The target is a glutathione S-transferase N-terminal domain-containing protein from Actinomycetota.

Target sequence: MLTLYQAEWCPDSHRVRQRLTELGVPFVAMQVEPRPEDREELREASGDDAIPVLLTEDDDAIGGADAIIAWLDEHYAEPDTARGHRAQARAHRF

Starting nanobody, numbered sequentially along the chain: QVQLQESGGGLVQAGGSLRLSCAASGYTLSTSMSGWYRQAPGKEREFVAAILKSGSTIYADSVKGRFTISRDNAKNTVYLQMNSLKPEDTAVYYCAAQESRGGFRTYWGQGTQVTVSS

Predicted complex (target, then binder):
């Protein structure tokens, strides 16, 4: 199971969650403290307190939305329904 | 004192090749993710390639098949082999390493200019 350190209010976290939805990939969402200096668990897991961070099942920590999305695209095939998820995201405007 | 020292940038004709190097001191690159970003004039910095703690590699779509990232753990150095260069690859290339301890940030090199002429 993939683990994503993220927050609802974080635009970069949203980009990653949107891609995970498009790919149909289940994940554990880990909440972080609002202030970076208070994110002790994330620092223990990744060595960084910035979000988003993806923890893979192979004990890799990947920081940054672009890097995470590139990794997801390499490890998961895009399903036919991904286009529909993109259309829904545009229609609902969070 | 983490220091990332980049080298290998320069001017090259389209279709040519360059190899960038990033030597690290004060930090062991194999303990976390490191890699390359680039920034063209008037654009935001964008992800290029990364190598993970496990040795697995990640590439931006725009460079797949043309660029290869590698790490030499004995030399504590990460490399970017850039082949089939295009004018669109013109940018300042930055080495980045994710701090594995005490971590609040990514460390960056000063950048090296890559210019691809048509």
């Amino acid at each position: 199971m993939l683990t994503l350190y993220q927050a609802e209010w974080c635009p970069d976290s949203h980009r990653v969650r949107q891609r995970l939805t498009e790919l149909g990939v289940p994940f554990v969402a880990m909440q972080v403290e609002p202030r970076p200096e208070d994110r002790e668990e994330l620092r223990e897991a990744s060595g960084d307190d910035a979000i988003p961070v993806l923890l893979t099942e192979d004990d890799d920590a990947i920081g940054g939305a672009d890097a995470i999305i590139a990794w997801l695209d390499e490890h998961y095939a895009e399903p036919d329904t991904a286009r529909g998820h993109r259309a829904q995201a545009r229609a609902h405007r969070f | 004192q983490v220091q990332l020292q980049e080298s290998g940038g320069g001017l090259v004709q389209a279709g040519g090749s360059l190899r960038l190097s990033c030597a690290a001191s004060g930090y062991t690159l194999s303990t976390s993710m490191s890699g390359w970003y680039r920034q063209a004039p008037g654009k935001e910095r964008e992800f290029v390639a990364a190598i993970l703690k496990s040795g697995s590699t990640i590439y931006a779509d725009s460079v797949k098949g043309r660029f290869t990232i590698s790490r030499d753990n004995a030399k504590n150095t990460v490399y970017l082999q850039m082949n089939s260069l295009k004018p669109e690859d013109t940018a300042v290339y930055y080495c980045a390493a994710q701090e594995s301890r005490g971590g609040f940030r990514t460390y960056w090199g000063q950048g090296t200019q890559v210019t691809v002429s048509s």

All structures and binding effects described here are inferred by computation, not observed in an experiment.

Problem: The binder's M33, in CDR1, rests against target I62. Does M33→E improve predicted binding over the starting design, our first incumbent?

Solution: No, it's a step backward, and the variant cannot be placed reliably on the target. A carboxylate is probably a poor substitute for methionine beside a hydrophobic isoleucine.

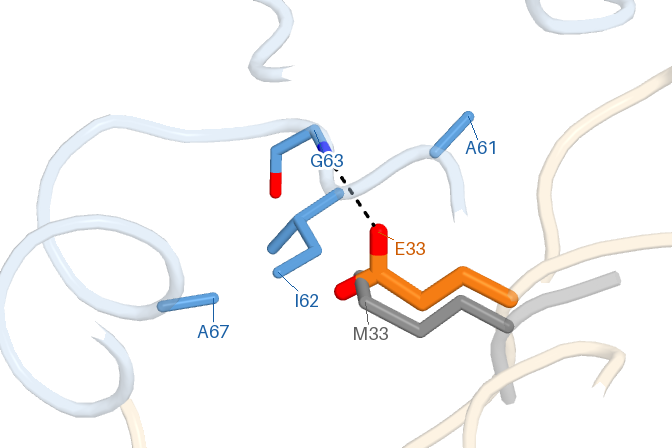
M33→E beside target A61, I62, G63 and A67, with the old side chain gray, the new one orange and the target's residues blue. In every panel, a dashed line is a polar contact in that particular model; some don't hold up in repeat predictions, and the text doesn't count them.

Problem: T106, in the binder's CDR3, only grazes target D48. Should T106→S be considered a downgrade?

Solution: No, it's a predicted upgrade, and this variant becomes the incumbent. S106 makes no consistent contact with the target in this model, so the contacts don't explain the gain.

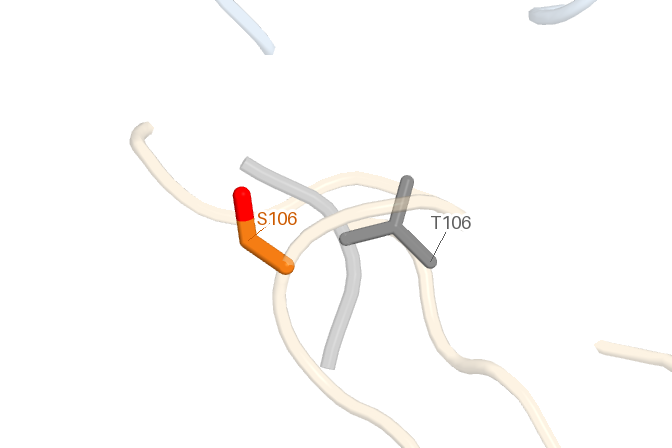
T106→S, with the old binder laid onto the new pose and no target residue close enough to draw.

Problem: The binder's S54, in CDR2, hydrogen-bonds to target D60 through both backbone and side chain. What does S54→K do to binding?

Solution: Predicted binding falls sharply. The lysine lies against target D60 and bonds to the backbone of target D58, while binder D61 sits near the like-charged target D73. Lysine might seem suited to this acidic stretch, but apparently cannot replace serine's bonds to D60.

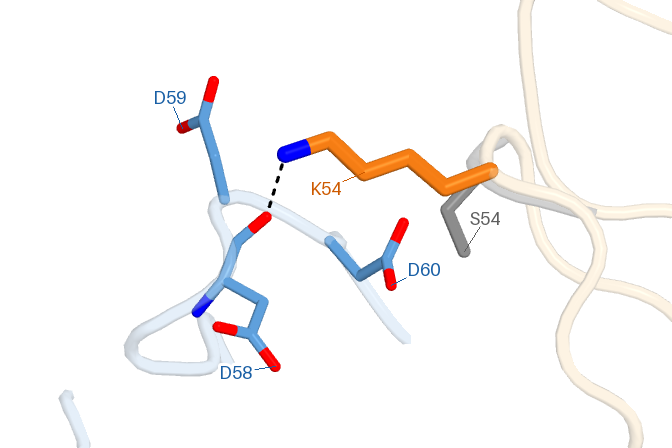
S54→K beside target D58, D59 and D60.

Problem: L52, also in CDR2, nestles against D60 and I62 on a strand of the target. Is L52→A an improvement over the incumbent?

Solution: No, it's a large predicted step backward, with no dependable binding pose. Alanine is probably too short to cover the surface that leucine buries.

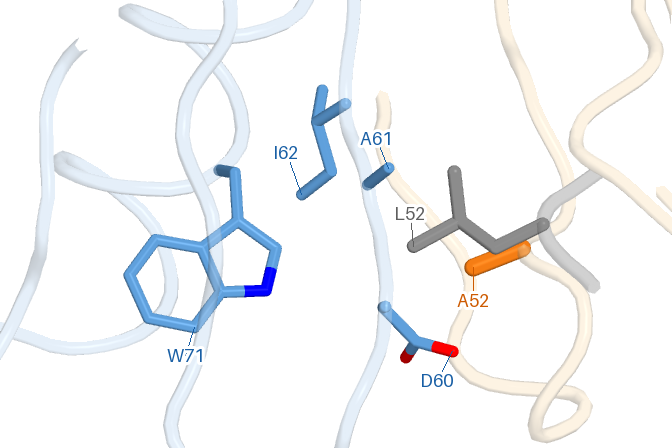
L52→A beside target D60, A61, I62 and W71.

Problem: The binder's S56, in CDR2, just brushes target D60. Does S56→T count as a downgrade?

Solution: No, it's essentially a lateral move in the predictions, and the incumbent stays. Threonine brushes D60 just as lightly, so its extra methyl group seems to matter little.

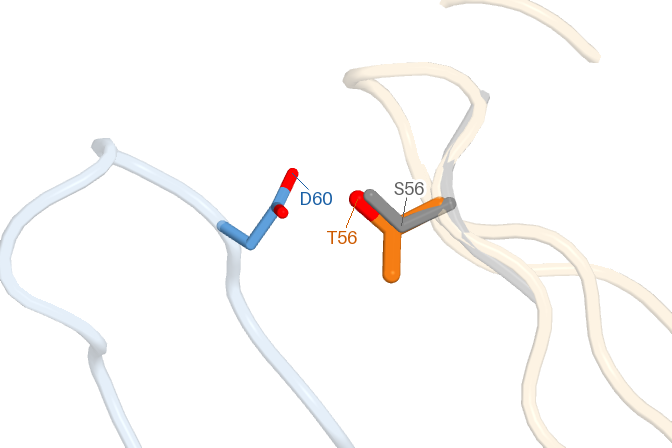
S56→T beside target D60.

Problem: The binder's I58, in CDR2, sits against target I62, A70 and W71, where strand meets helix. What is the binding consequence of I58→E?

Solution: Computed binding is greatly reduced, and no convincing pose emerges. Burying a charge in this hydrophobic patch would mean stripping away its water with little in return, a likely reason for the loss.

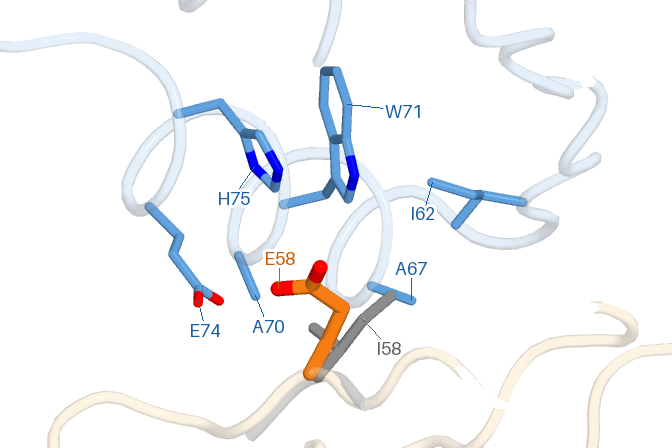
I58→E among target I62, A67, A70, W71, E74 and H75.

Problem: Back at binder L52, which covers target D60 and I62, does L52→P improve on the incumbent?

Solution: No, it's predicted to be far worse, and the binder's placement becomes uncertain. Proline lacks leucine's reach, as alanine does, and its ring may also distort the CDR2 backbone.

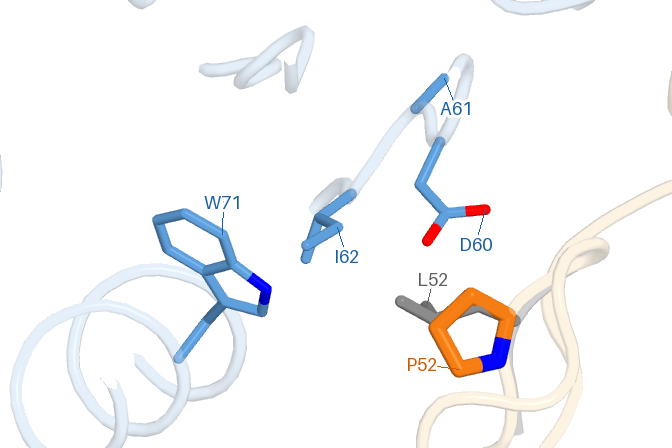
L52→P beside target D60, A61, I62 and W71.

Problem: The binder's Y59, in CDR2, makes only glancing contact with target A70. Should we regard Y59→D as a downgrade?

Solution: Yes, a predicted downgrade. The aspartate lightly touches target A70 and E74. Repulsion from E74 may contribute, as may losing the aromatic ring's support within the nanobody, but such faint contacts settle little.

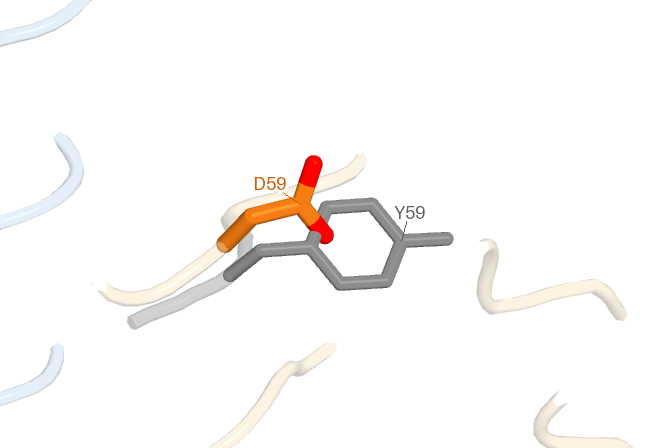
Y59→D, with no target residue close enough to draw.

Problem: S100, in CDR3, lies against target G47, and their backbones share a hydrogen bond. How does S100→R affect binding?

Solution: Modelled binding is reduced. The arginine engages target D59 instead, through a salt bridge and a bond to its backbone. These attractive contacts bring no net benefit, perhaps because the loop accommodates the long side chain poorly.

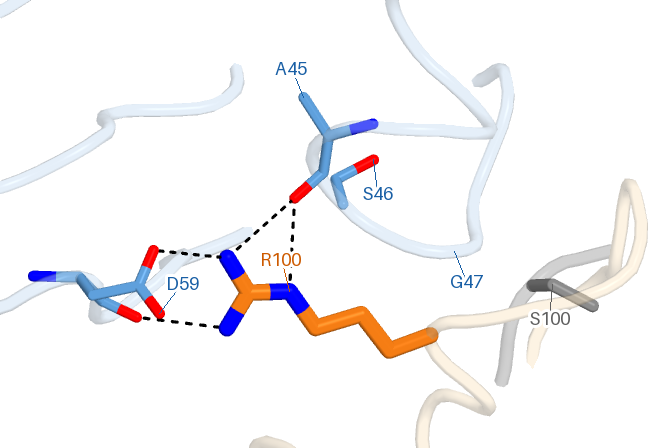
S100→R near target A45, S46, G47 and D59, with the old binder laid onto the new pose.

Problem: The binder's F104, in CDR3, only skims target D48 in the incumbent. Is F104→G an improvement?

Solution: Yes, a predicted improvement, and it joins T106→S in the new incumbent. The glycine backbone hydrogen-bonds to target D49. Shedding a bulky ring and gaining flexibility may help CDR3 settle against the target's loop.

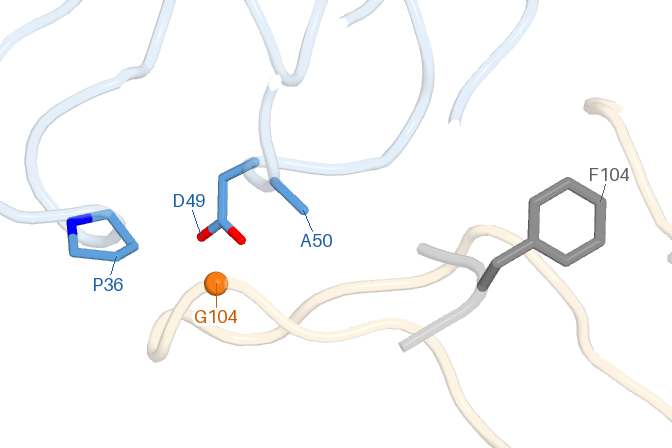
F104→G near target P36, D49 and A50, with the old binder laid onto the new pose.

Problem: E99, in CDR3, has a faint contact with target G47. Is E99→R a downgrade from the incumbent?

Solution: Yes, a computed downgrade. The arginine leans on G47, but binder S100 loses its backbone bond to that residue, and binder Q98 no longer rests on target D48. The new contact seems to come at its neighbours' expense.

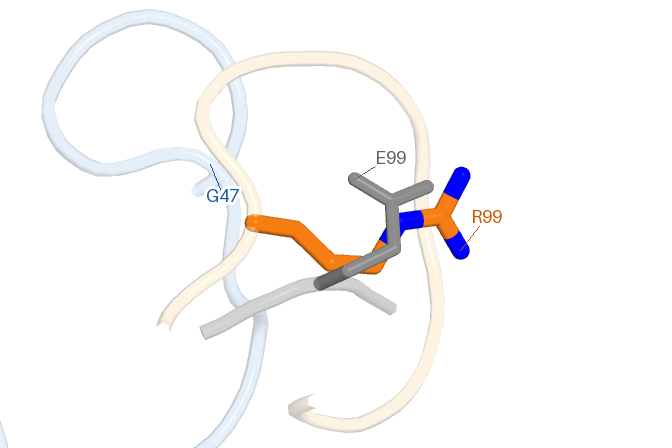
E99→R beside target G47.

Problem: L52→F puts an aromatic ring where the binder's leucine meets target D60 and I62. What happens to binding?

Solution: Predicted binding drops steeply, and no reliable pose is found. Hydrophobicity alone appears insufficient. Together with alanine and proline, this mutation suggests that the site needs leucine's particular size and shape.

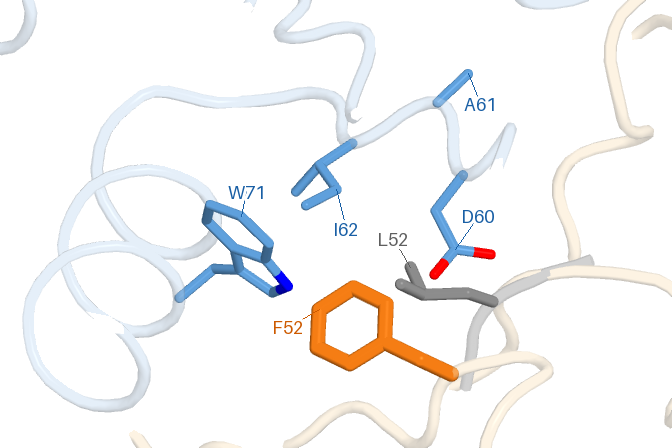
L52→F beside target D60, A61, I62 and W71.

Problem: S54→I replaces the binder serine that hydrogen-bonds to target D60. Does this variant beat the incumbent?

Solution: No, it's a large predicted setback. Isoleucine rests against D60 without those bonds, and the pose shifts. Binder M33 gains contact with target A67, but binder S100 and S106 lose their bonds to target G47 and D48, respectively. The serine may help align the whole interface.

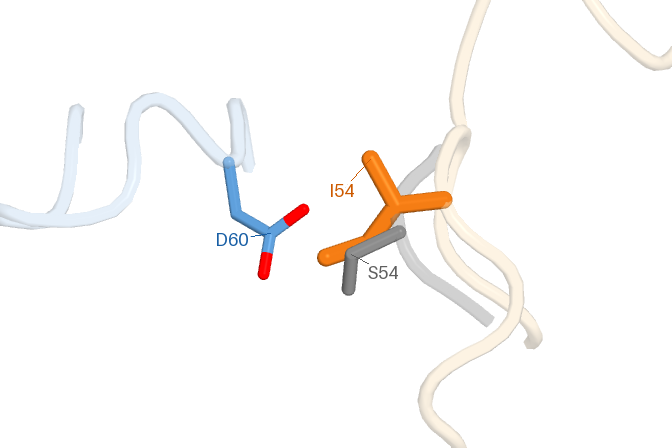
S54→I beside target D60.

Problem: S54→D offers a short, acidic side chain in place of that same binder serine, bonded to target D60. Should it be considered a downgrade?

Solution: Yes, a severe one by prediction, with no trustworthy pose. Aspartate probably repels D60, and like lysine and isoleucine it lacks the small hydroxyl donor that seems to fit here.

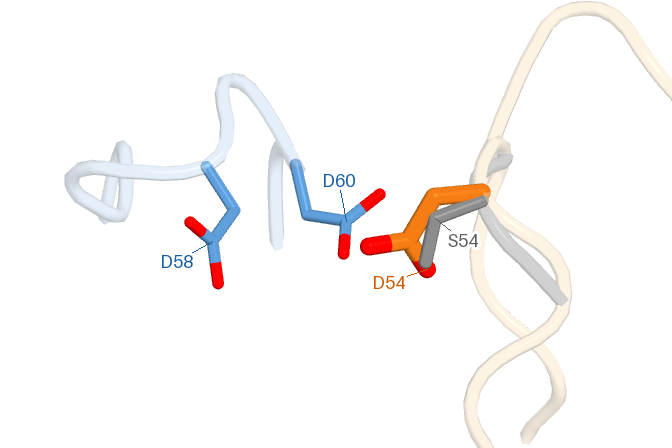
S54→D near target D58 and D60, with the variant laid onto the earlier design's pose.

Problem: Binder S100 now hydrogen-bonds to target D49 as well as pairing backbones with target G47. What does S100→G mean for binding?

Solution: Predicted binding is essentially unaltered, so the incumbent keeps its serine. Glycine retains only a light touch on G47. The serine's bonds appear dispensable, which suggests that the earlier S100→R loss owes more to adding arginine than to removing serine.

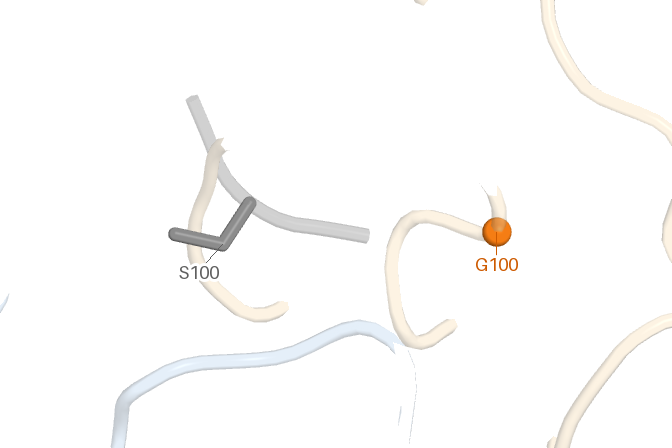
S100→G, with the old binder laid onto the new pose and no target residue close enough to draw.

Problem: The binder's S32, in CDR1, scarcely reaches target S46. Is S32→Q an improvement over the incumbent?

Solution: Yes, a predicted improvement, carried forward with T106→S and F104→G. Glutamine lies against target S46 and hydrogen-bonds to the backbone of target A45, while binder Q98 gains a bond to the backbone of target A61. The longer polar side chain probably spans a gap to the helix end that serine cannot.

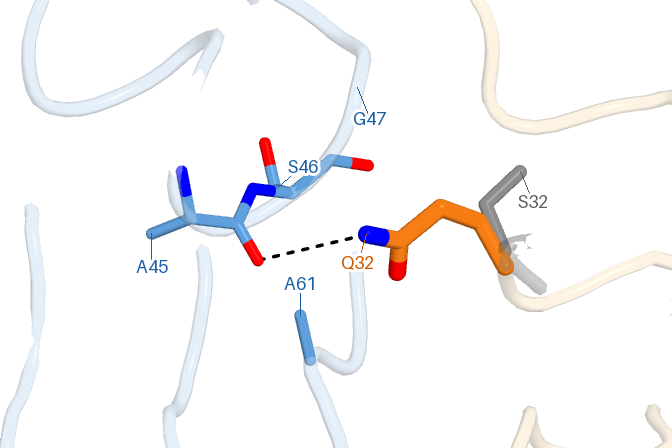
S32→Q beside target A45, S46, G47 and A61.

Problem: Binder G104 bonds through its backbone to target D49. With Q32 now in the binder, is the reversal G104→F a downgrade?

Solution: Yes, a large predicted downgrade. Phenylalanine keeps the D49 bond, but binder Q32 loses its bond to the target backbone at A45, as does binder Q98 at S46 and A61. Glycine's advantage therefore seems to lie less in its own bond than in letting other residues seat properly.

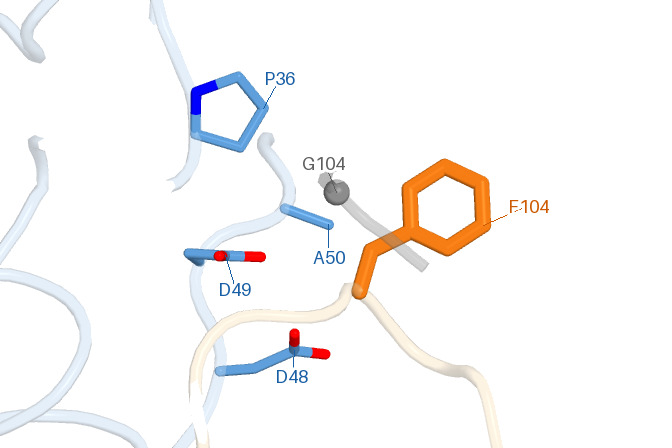
G104→F beside target P36, D48, D49 and A50.

Problem: L52→G removes the binder side chain that lies across target D60 and I62. What is the consequence for binding?

Solution: Computed binding is much weaker, and the variant has no well-defined pose. Glycine presumably leaves a gap, consistent with every other mutation here in pointing to a close fit for leucine.

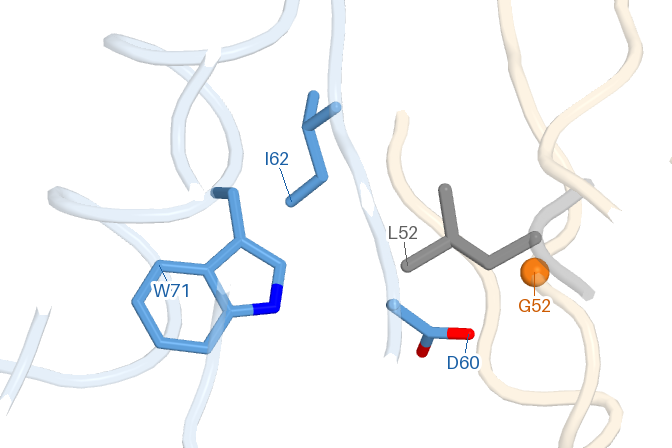
L52→G beside target D60, I62 and W71.

Problem: The binder's E99 now brushes target G47 and D48. Does E99→T improve on the incumbent?

Solution: No, it's predicted to be on par, and the mutation is not kept. Threonine makes the same faint contacts. The negative charge seems unnecessary, so the E99→R result more likely reflects arginine disturbing its neighbours.

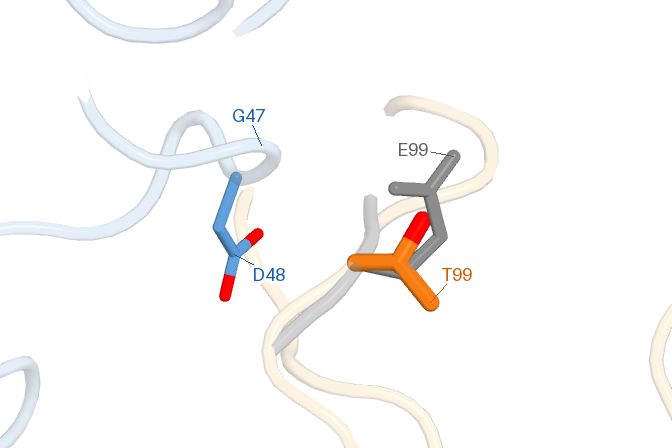
E99→T beside target G47 and D48.

The best design overall combines S32→Q, F104→G and T106→S. It is predicted to bind far better than the starting nanobody, and its interface is modelled with confidence.

Final sequence: QVQLQESGGGLVQAGGSLRLSCAASGYTLSTQMSGWYRQAPGKEREFVAAILKSGSTIYADSVKGRFTISRDNAKNTVYLQMNSLKPEDTAVYYCAAQESRGGGRSYWGQGTQVTVSS

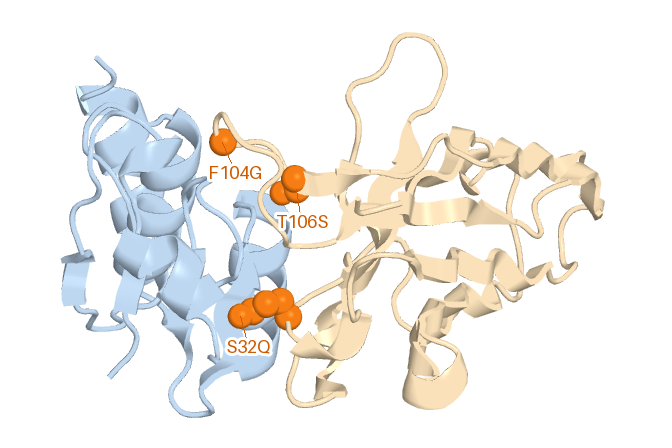
The whole final complex, with the target pale blue, the binder pale orange and the side chains that differ from the start as orange spheres.

So what does this target want from a binder? The predictions favor a closely fitted hydrophobic core around target I62, supplied by binder M33, L52 and I58, with I58 extending to target A70 and W71. Leucine at 52 is strongly preferred over smaller, cyclic and aromatic replacements. Beside this core, binder position 54 favors serine, whose backbone and small hydroxyl both bond to target D60.

Around the core, the predictions favor polar groups that reach the target's backbone: binder Q32 to A45, and binder Q98 to S46, A61 and G63. Small CDR3 residues suit the target's acidic loop, with glycine at 104 beside D49 and serine at 106, which bonds to D48 in the final model. Binder F47 also rests on target D66 and A67, and binder K53 and K64 form salt bridges with target D59 and E74, though no variant tests their importance. Threonine at binder 56 or 99 and glycine at 100 are tolerated without predicted gain.

The predictions argue against acidic residues at binder positions 33, 54, 58 and 59, and against phenylalanine at 104. They also warn against adding positive charge simply because the target is acidic: lysine at 54 and arginine at 99 or 100 all reduce computed binding. On this surface, shape and well-placed hydrogen bonds appear to count for more than opposite charge alone.